# Nanobody replacements against a lipoyl-binding domain-containing protein

Target, a lipoyl-binding domain-containing protein: MKAMIEEIYSPCKGKVEEIFVDESSYVYEWEKLMMIQKNDGTVEEIKVGISGHIRSVNIEIGQEIDVDTLLLKLEDDLLITGCE

Starting nanobody, numbered sequentially along the chain: QVQLQESGGGLVQPGGSLRLSCAASGRAVSTLSLGWFRQAPGKGREFVASISSSGGRTDYTDSVKGRFTISRDNAKNTMYLQMNNLKPEDTATYYCARILAKVDDDGGGDYGHWGQGTQVTVSS

Computed backbone of the complex, before any changes:
Amino acid sequence: MKAMIEEIYSPCKGKVEEIFVDESSYVYEWEKLMMIQKNDGTVEEIKVGISGHIRSVNIEIGQEIDVDTLLLKLEDDLLITGCE
Amino acid sequence: QVQLQESGGGLVQPGGSLRLSCAASGRAVSTLSLGWFRQAPGKGREFVASISSSGGRTDYTDSVKGRFTISRDNAKNTMYLQMNNLKPEDTATYYCARILAKVDDDGGGDYGHWGQGTQVTVSS
């Protein structure tokens, strides 16, 4: 089996308010990665669509982000889904 | 690499039903969140529904809640969208895609490659 590095880009424009993960984190599918404040003042959660190990976090609290901004890199461990 | 192929669209009358299929090919698709999206002519692509890799969690855009049901069969590498009580505003090309990151409220996300889509037309 070959490990895959996924590059995860921002789904929206906004400003990073809080980051819940770091390079030591393991995340499960649909877990929170961060909170962002959108230009209209609403606060939204960005959630991951795949499980794996966080290998880098490429943004900081207070940073302006857009749909092309790399947020983090994740190594997919290719585990069968379920109880993790 | 993962390739996704949509099928099952067609022309139906208001109130009718269709079942869309999204067949996946390539490696390791059972670990992915997947979603359905749609695009009407002259409009942007919008989120319709999403499903977790296990099928245990789903989300729907408000306009389809109670009418559409997303499901998946990982043994067949296939995701489905059961569309009931179809309305003219559901007319669009429907696409499936993998979901790497999502924001629930505005349907934004980091999506993989888009396929050709399948046309759904609801008219009397």
């Amino acid at each position: 089996m070959k490990a895959m590095i996924e590059e995860i880009y921002s789904p929206c424009k906004g400003k990073v308010e809080e980051i819940f993960v770091d390079e030591s984190s393991y995340v499960y599918e649909w877990e929170k990665l961060m909170m962002i404040q959108k230009n209209d003042g609403t606060v939204e959660e960005i959630k991951v669509g795949i499980s794996g190990h966080i290998r880098s976090v490429n943004i900081e609290i207070g940073q302006e982000i857009d749909v092309d901004t790399l947020l983090l890199k994740l190594e997919d461990d290719l585990l069968i889904t379920g109880c993790e | 690499q993962v390739q996704l192929q949509e099928s099952g669209g067609g022309l139906v009358q208001p109130g009718g039903s269709l079942r869309l299929s999204c067949a996946a090919s390539g490696r390791a698709v059972s670990t992915l969140s997947l979603g359905w999206f749609r695009q009407a002519p002259g409009k942007g692509r919008e989120f319709v529904a999403s499903i977790s890799s296990s099928g245990g969690r789903t989300d729907y855009t408000d306009s389809v809640k109670g009418r559409f049901t997303i499901s998946r069969d990982n043994a067949k590498n296939t995701m489905y969208l059961q569309m009931n009580n179809l309305k003219p505003e559901d007319t669009a090309t429907y696409y499936c895609a993998r979901i790497l990151a999502k924001v629930d409220d505005d349907g934004g996300g980091d999506y993989g490659h888009w396929g050709q889509g399948t046309q759904v037309t609801v008219s009397s």

Every structure and binding outcome here is computed, not measured.

## Step 1: Ile99Val/Asp110Thr

According to the structural model, Ile99Val/Asp110Thr in CDR3 increases binding, and the variant becomes the incumbent. Thr110 keeps the aspartate's hydrogen bond to the backbone of target Tyr9 but no longer packs against that residue. Val99, like the isoleucine, only grazes the target.

The pose shifts: binder Arg27 and His113 gain hydrogen bonds to the target's Asp77 backbone and Glu6, respectively, while binder Asp104 loses its salt bridge to target Lys47. Shedding a negative charge may suit this acidic target, though neither replacement is tested alone.

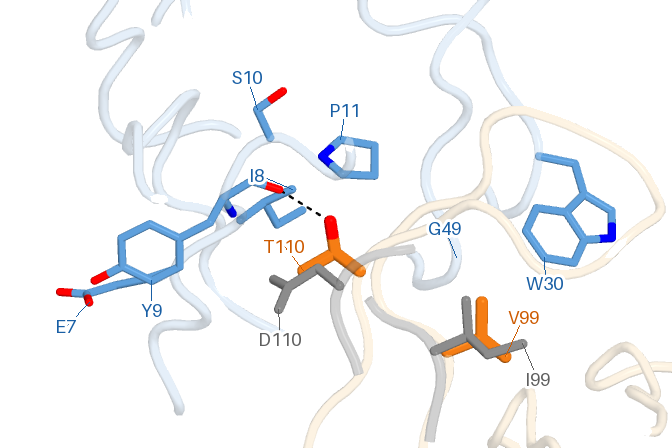
Asp110Thr and Ile99Val near target Tyr9, Trp30 and Gly49, with old side chains gray, new ones orange and target residues blue. Dashes in these pictures mark polar contacts in a single prediction; the text follows the consensus of the predictions, so the two can differ.

## Step 2: Lys102Glu/Thr110Tyr

Here Lys102Glu/Thr110Tyr is examined. Predicted binding is greatly diminished, and the incumbent stays. In CDR3, Lys102 lies against target Trp30 and pairs backbones with target Lys47, while Thr110 bonds to target Tyr9. The variant has no reliable pose, so added negative charge and aromatic bulk are only possible causes.

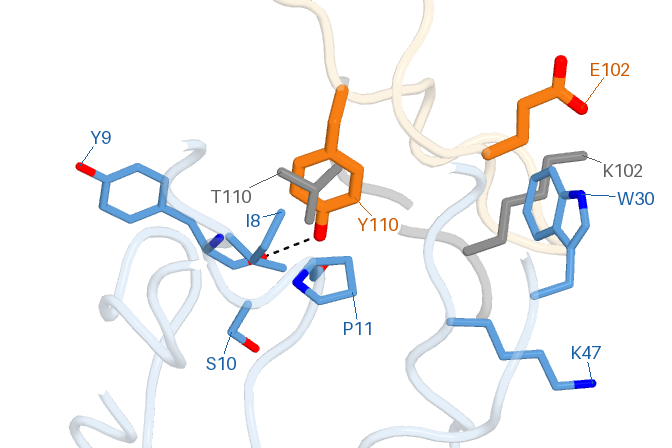
Thr110Tyr and Lys102Glu with target Tyr9, Trp30 and Lys47.

## Step 3: Ser33Ala/Val103Thr

According to the prediction, Ser33Ala/Val103Thr makes the binder better at holding the target, and both replacements are carried forward. In CDR1, Ala33 gives up the serine's hydrogen bond to target Glu29. In CDR3, Thr103 retains the valine's packing against target Pro11 and Glu44, loses that against Ile46, and adds a hydrogen bond to Glu44. Nearby, binder Ala101 settles onto target Ile8. A hydroxyl on a valine-sized side chain plausibly suits this acidic spot.

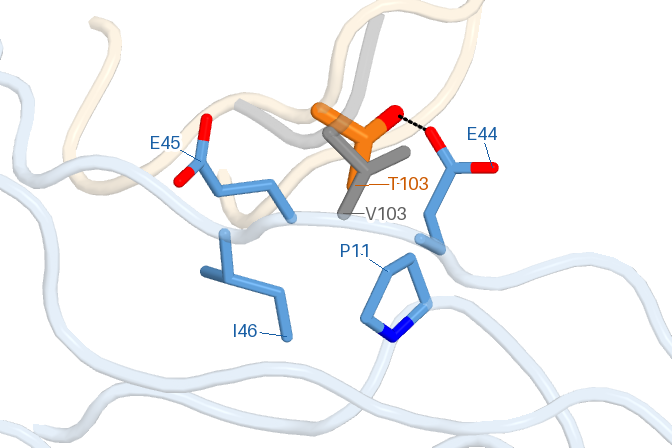
Val103Thr beside target Pro11, Glu44 and Ile46.

## Step 4: Val99Arg/His113Gly

In the structural model, Val99Arg/His113Gly sharply decreases binding, so the incumbent stands. Its CDR3 rests Val99 on target Trp30 and hydrogen-bonds His113 to target Glu6. The variant cannot be placed with confidence, but glycine has no side chain to offer Glu6, and arginine may fit poorly in the valine's space.

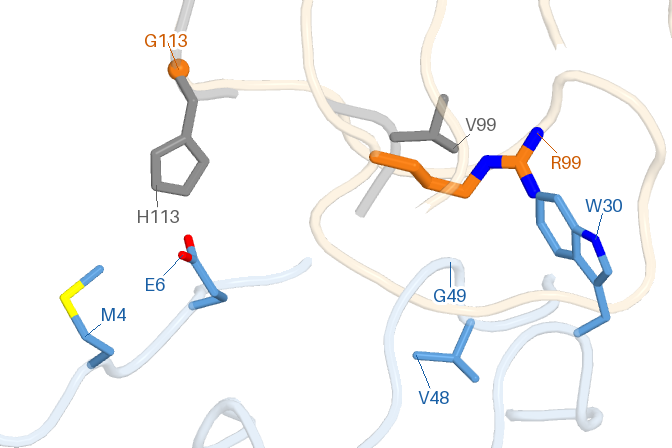
His113Gly and Val99Arg laid onto the incumbent's pose, near target Glu6 and Trp30.

## Step 5: Ser53Tyr/His113Arg

This step examines Ser53Tyr/His113Arg. Modelled binding is much weaker, and the pair is dropped. Ser53 in CDR2 holds target Glu29 through both backbone and side-chain hydrogen bonds, and binder His113 engages target Glu6. Larger residues may disrupt these close polar contacts, although no dependable pose emerges to show it.

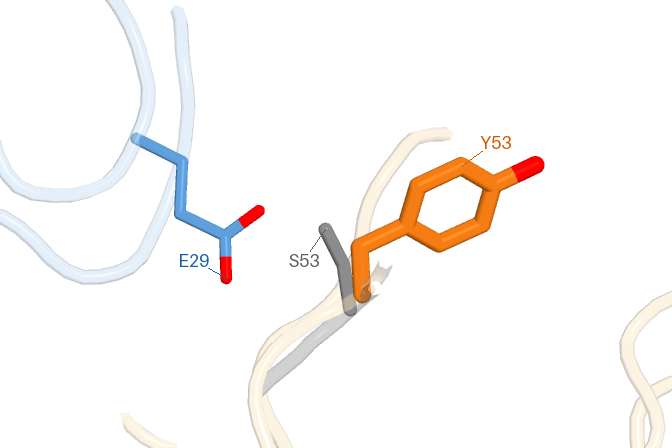
Ser53Tyr beside target Glu29.

## Step 6: Ser53Arg/Leu100Phe

Ser53Arg/Leu100Phe is predicted to make the binder far worse at holding the target, and is not kept. Arg53 trades the serine's side-chain bond to target Glu29 for a hydrogen bond to target Ser51 and salt bridges with target Asp76 and Asp77. In CDR3, Phe100 keeps the backbone bond to target Gly49 but loses the leucine's contact with target Glu6. Packing against target Ile8 and Ile50 also disappears, which may outweigh the new charge pairs.

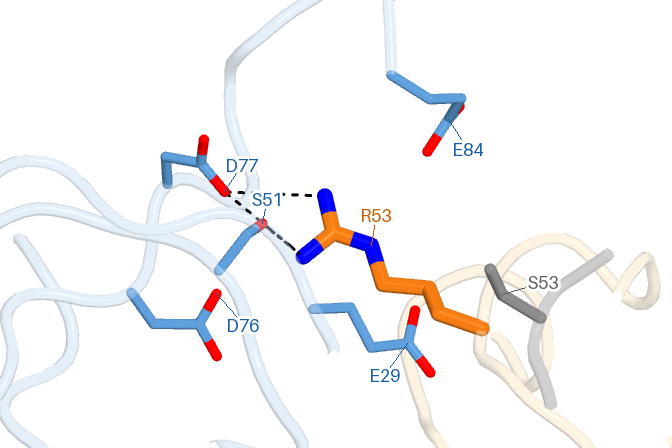
Ser53Arg among target Glu29, Ser51, Asp76 and Asp77.

## Step 7: Lys102Ser/Thr103Arg

According to the structural model, Lys102Ser/Thr103Arg greatly decreases binding, leaving the incumbent in place. Ser102 preserves the lysine's contacts with target Trp30 and Lys47. Arg103 reaches the backbone of target Pro11, but loses the hydrogen bond to target Glu44 and brings its charge near target Lys38. That repulsion, together with lost CDR3 packing on target Ile8, could explain the decline.

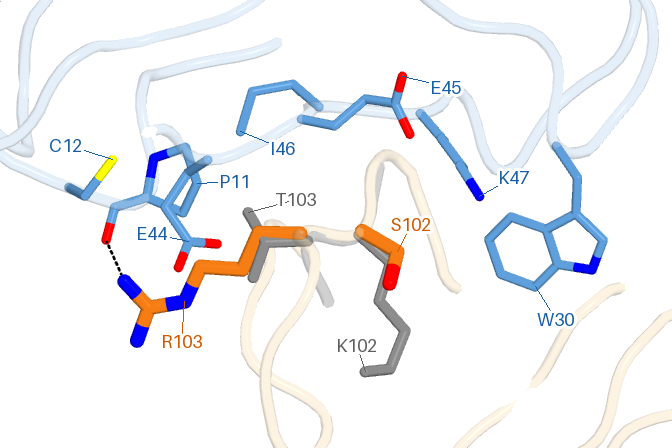
Thr103Arg and Lys102Ser with target Pro11, Trp30, Glu44 and Lys47.

## Step 8: Leu100Trp/Lys102Trp

Here Leu100Trp/Lys102Trp is examined. Computed binding falls steeply, and the incumbent remains. The original residues pair their backbones with target Gly49 and Lys47. Two bulky indole rings might prevent so close an approach, but the variant's pose is too uncertain to tell.

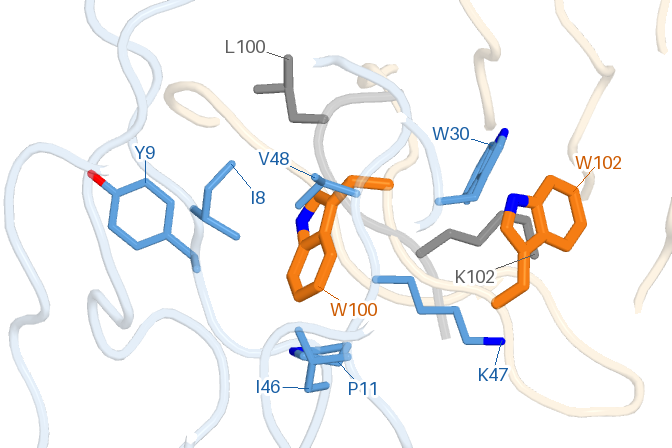
Leu100Trp and Lys102Trp near target Ile8, Trp30 and Lys47.

## Step 9: Arg27Tyr/Gly108Lys

According to the prediction, Arg27Tyr/Gly108Lys makes the binder worse at holding the target, and it is set aside. In CDR1, Tyr27 still leans on target Leu78 but cannot reproduce the arginine's salt bridge to target Asp76. CDR3 position 108 only brushes target Pro11 with either residue. The missing bridge is a plausible cause, even though binder Arg98 regains one with target Glu6.

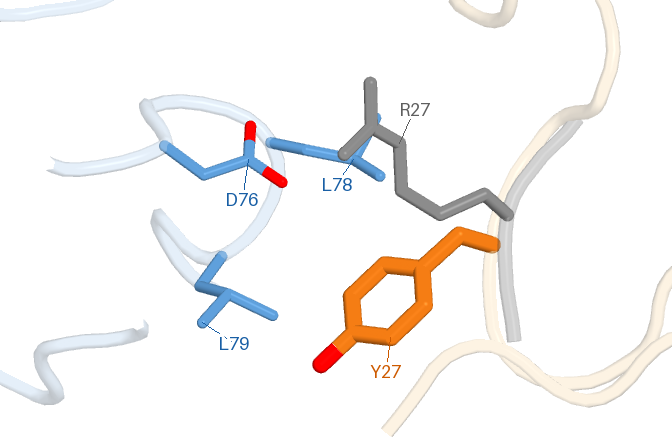
Arg27Tyr beside target Asp76, Leu78 and Leu79.

## Step 10: Val99Ile/Gly112Ser

In the structural model, Val99Ile/Gly112Ser increases binding and gives the new incumbent. Ile99, the starting residue restored, lies against target Trp30 as the valine does. Position 112, also in CDR3, has no lasting target contact before or after. Binder Ala33 now meets target Gly49, and binder Arg98 exchanges packing on target Ile50 for a salt bridge with Glu6, while CDR3 backbone bonds to target Glu44 are lost. These mixed changes do not clearly explain the gain.

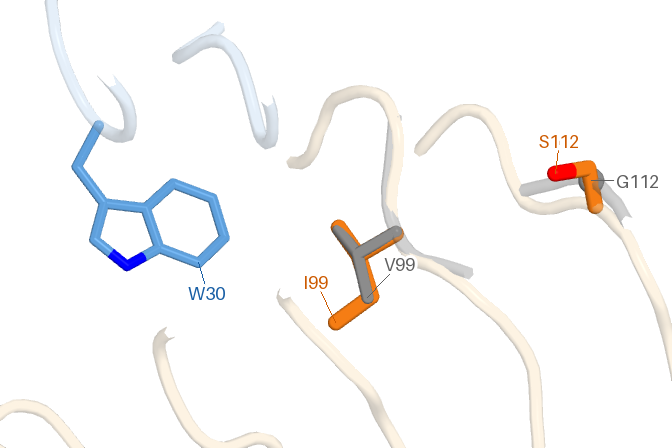
Val99Ile and Gly112Ser with target Trp30.

## Step 11: Arg27Asn/Asp104Glu

This step examines Arg27Asn/Asp104Glu. Predicted binding is diminished, and neither replacement is kept. Asn27 loses the arginine's contacts with target Asp76 and Leu78. In CDR3, Glu104 keeps the aspartate's salt bridge to target Lys47 and its proximity to the like-charged target Glu45, adding a backbone bond to the latter. As in step 9, the loss at position 27 seems the likelier cause.

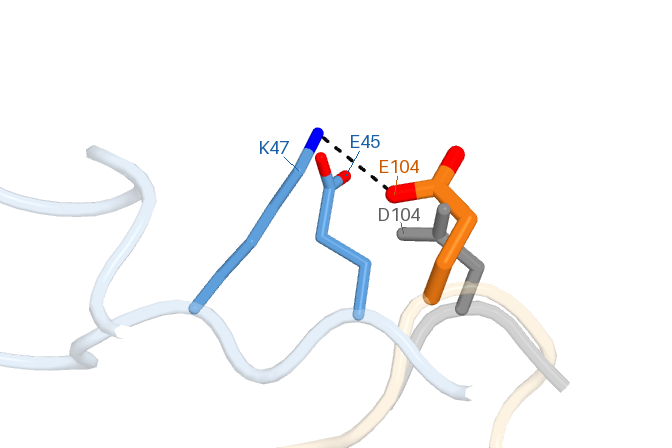
Asp104Glu with target Glu45 and Lys47.

## Step 12: Thr31Tyr/Arg57Trp

Thr31Tyr/Arg57Trp is predicted to leave the binder far worse at holding the target, so the incumbent stays. In CDR1, Tyr31 contacts target Ile80 instead of Leu78. In CDR2, Trp57 remains against target Trp30 and removes a positive charge near target Lys47. That apparent relief leaves the result poorly explained by contacts, though the large rings may be hard to accommodate.

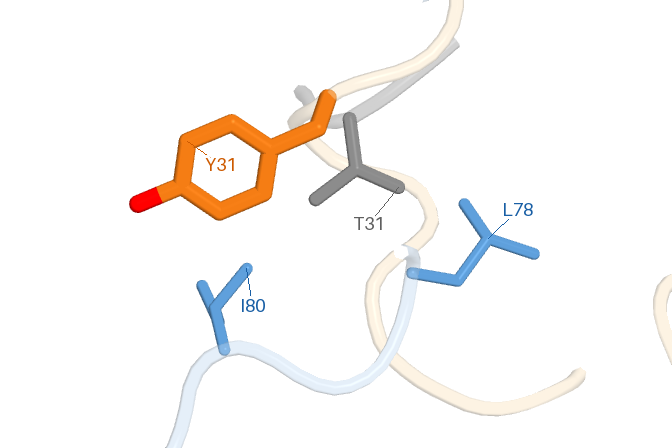
Thr31Tyr near target Leu78 and Ile80.

## Step 13: Leu100Gln/Ala101Glu

According to the structural model, Leu100Gln/Ala101Glu strongly decreases binding, and it is discarded. In the incumbent's CDR3, Leu100 sits against target Glu6 and Ala101 against target Ile8. The variant yields no trustworthy pose. Burying polar groups here, particularly a carboxylate beside isoleucine, is probably costly.

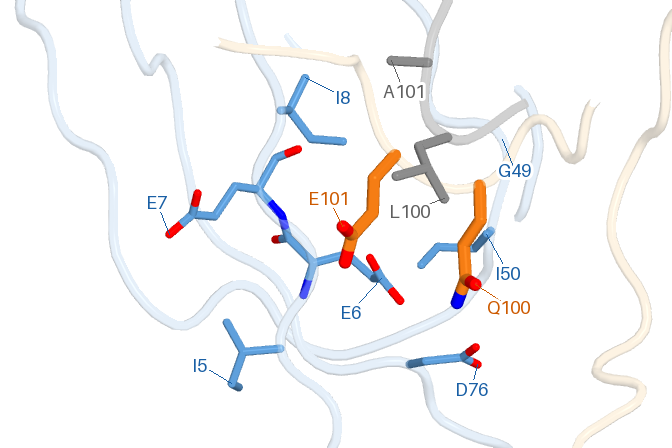
Leu100Gln and Ala101Glu laid onto the incumbent's pose, near target Glu6, Ile8 and Gly49.

## Step 14: Ser53Lys/Lys102Arg

Here Ser53Lys/Lys102Arg is examined. Modelled binding is greatly diminished, and the incumbent is unchanged. Arg102 maintains the contacts with target Trp30 and Lys47. Lys53 gains hydrogen bonds to the target's Ser51 and Leu79 backbone but forfeits the serine's side-chain bond to Glu29. The same loss occurs in step 6, suggesting that the small hydroxyl is hard to replace.

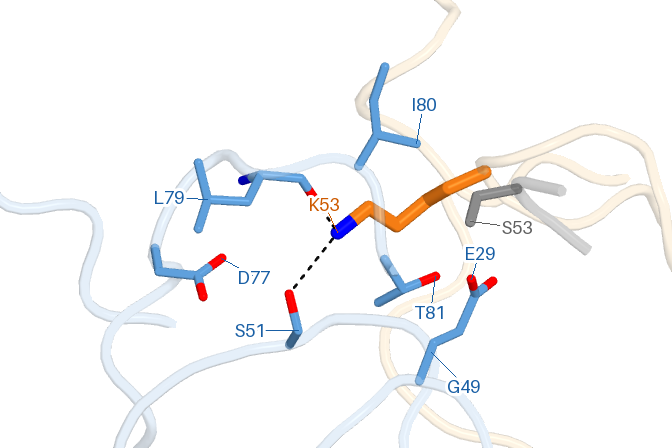
Ser53Lys among target Glu29, Ser51 and Leu79.

## Step 15: Asp105Tyr/Gly107Pro

According to the prediction, Asp105Tyr/Gly107Pro makes the binder much worse at holding the target, and it is not adopted. In CDR3, Asp105 lies near the like charge of target Glu44, and Gly107 skims target Pro11. Neither new residue makes a steady contact, and binder Ala33 loses its packing on target Gly49. These small changes explain little, but proline may restrict a loop shape that glycine allows.

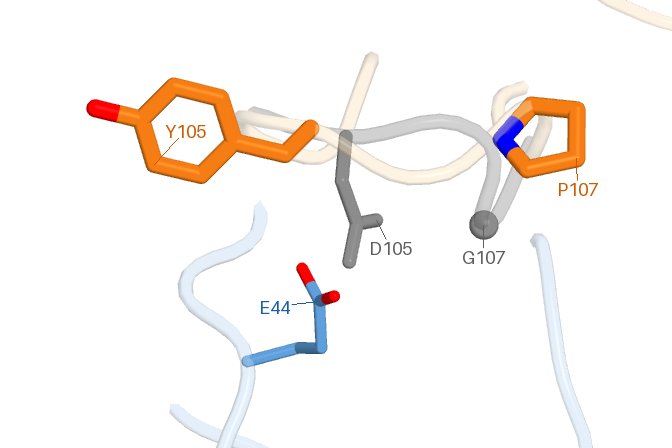
Asp105Tyr and Gly107Pro with target Glu44.

## Step 16: Ala101Ile/Gly109Ser

In the structural model, Ala101Ile/Gly109Ser sharply decreases binding, and the incumbent holds. Ile101 extends the alanine's packing from target Ile8 to Pro11 and Ile46 as well, while Ser109 loses the glycine's faint touch on target Pro11. The broader packing does not account for the decline; crowding or strain in CDR3 is possible.

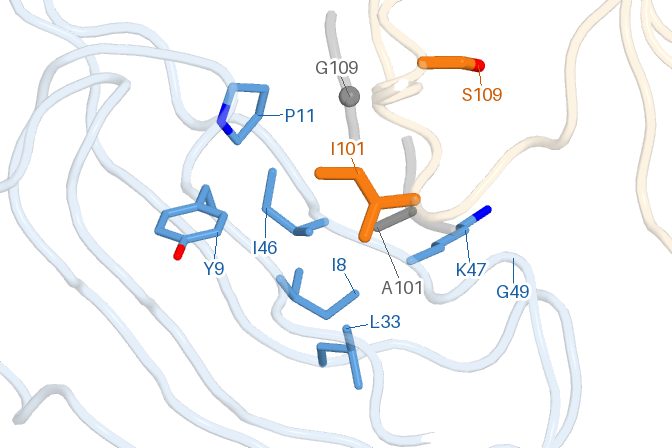
Ala101Ile and Gly109Ser near target Ile8, Pro11 and Ile46.

## Ser33Ala/Val103Thr/Asp110Thr/Gly112Ser

The best design overall is the incumbent from step 10, with far better predicted binding than the start and a moderately confident interface. It carries four net replacements, since position 99 returns to isoleucine.

Final nanobody: QVQLQESGGGLVQPGGSLRLSCAASGRAVSTLALGWFRQAPGKGREFVASISSSGGRTDYTDSVKGRFTISRDNAKNTMYLQMNNLKPEDTATYYCARILAKTDDDGGGTYSHWGQGTQVTVSS

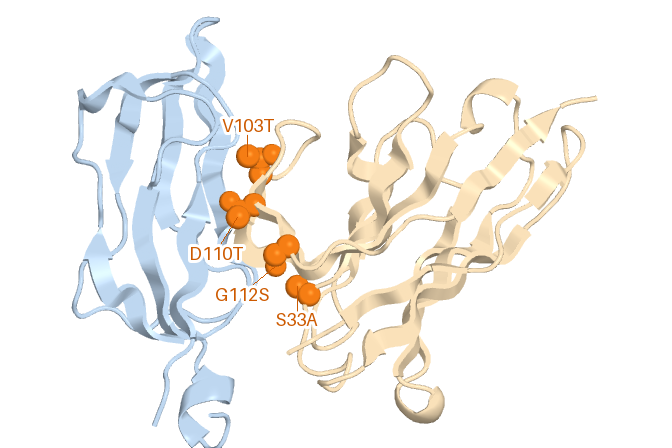
The final complex, with the target pale blue, the binder pale orange and side chains that differ from the start as orange spheres.

## What this target wants from a binder

Because all replacements come in pairs, preferences at single positions are inferences. The predictions favor a CDR3 whose backbone pairs with target Gly49 and Lys47 through binder Leu100 and Lys102, with a small Ala101 between them against target Ile8. They also favor threonine at binder positions 103 and 110, beside target Glu44 and Tyr9. Target Trp30 is a hub for packing, met by binder Ala33, Ser52, Arg57, Ile99 and Lys102.

Around this core, the favored design uses a small hydrogen-bond donor, Ser53, for target Glu29. Its Arg27 pairs with target Asp76, its Arg98 with target Glu6 and Asp76, and its Asp104 with target Lys47, while its Thr31 rests on target Leu78.

The predictions disfavor variants that enlarge binder Ser53, remove Arg27, put bulkier or more polar residues at 100 and 101, replace Lys102, add aromatic rings at 31 and 57, or alter the glycines at 107 to 109. Extra contacts or positive charge are not enough: the modelled gains on this acidic target all come from modest changes in side-chain size.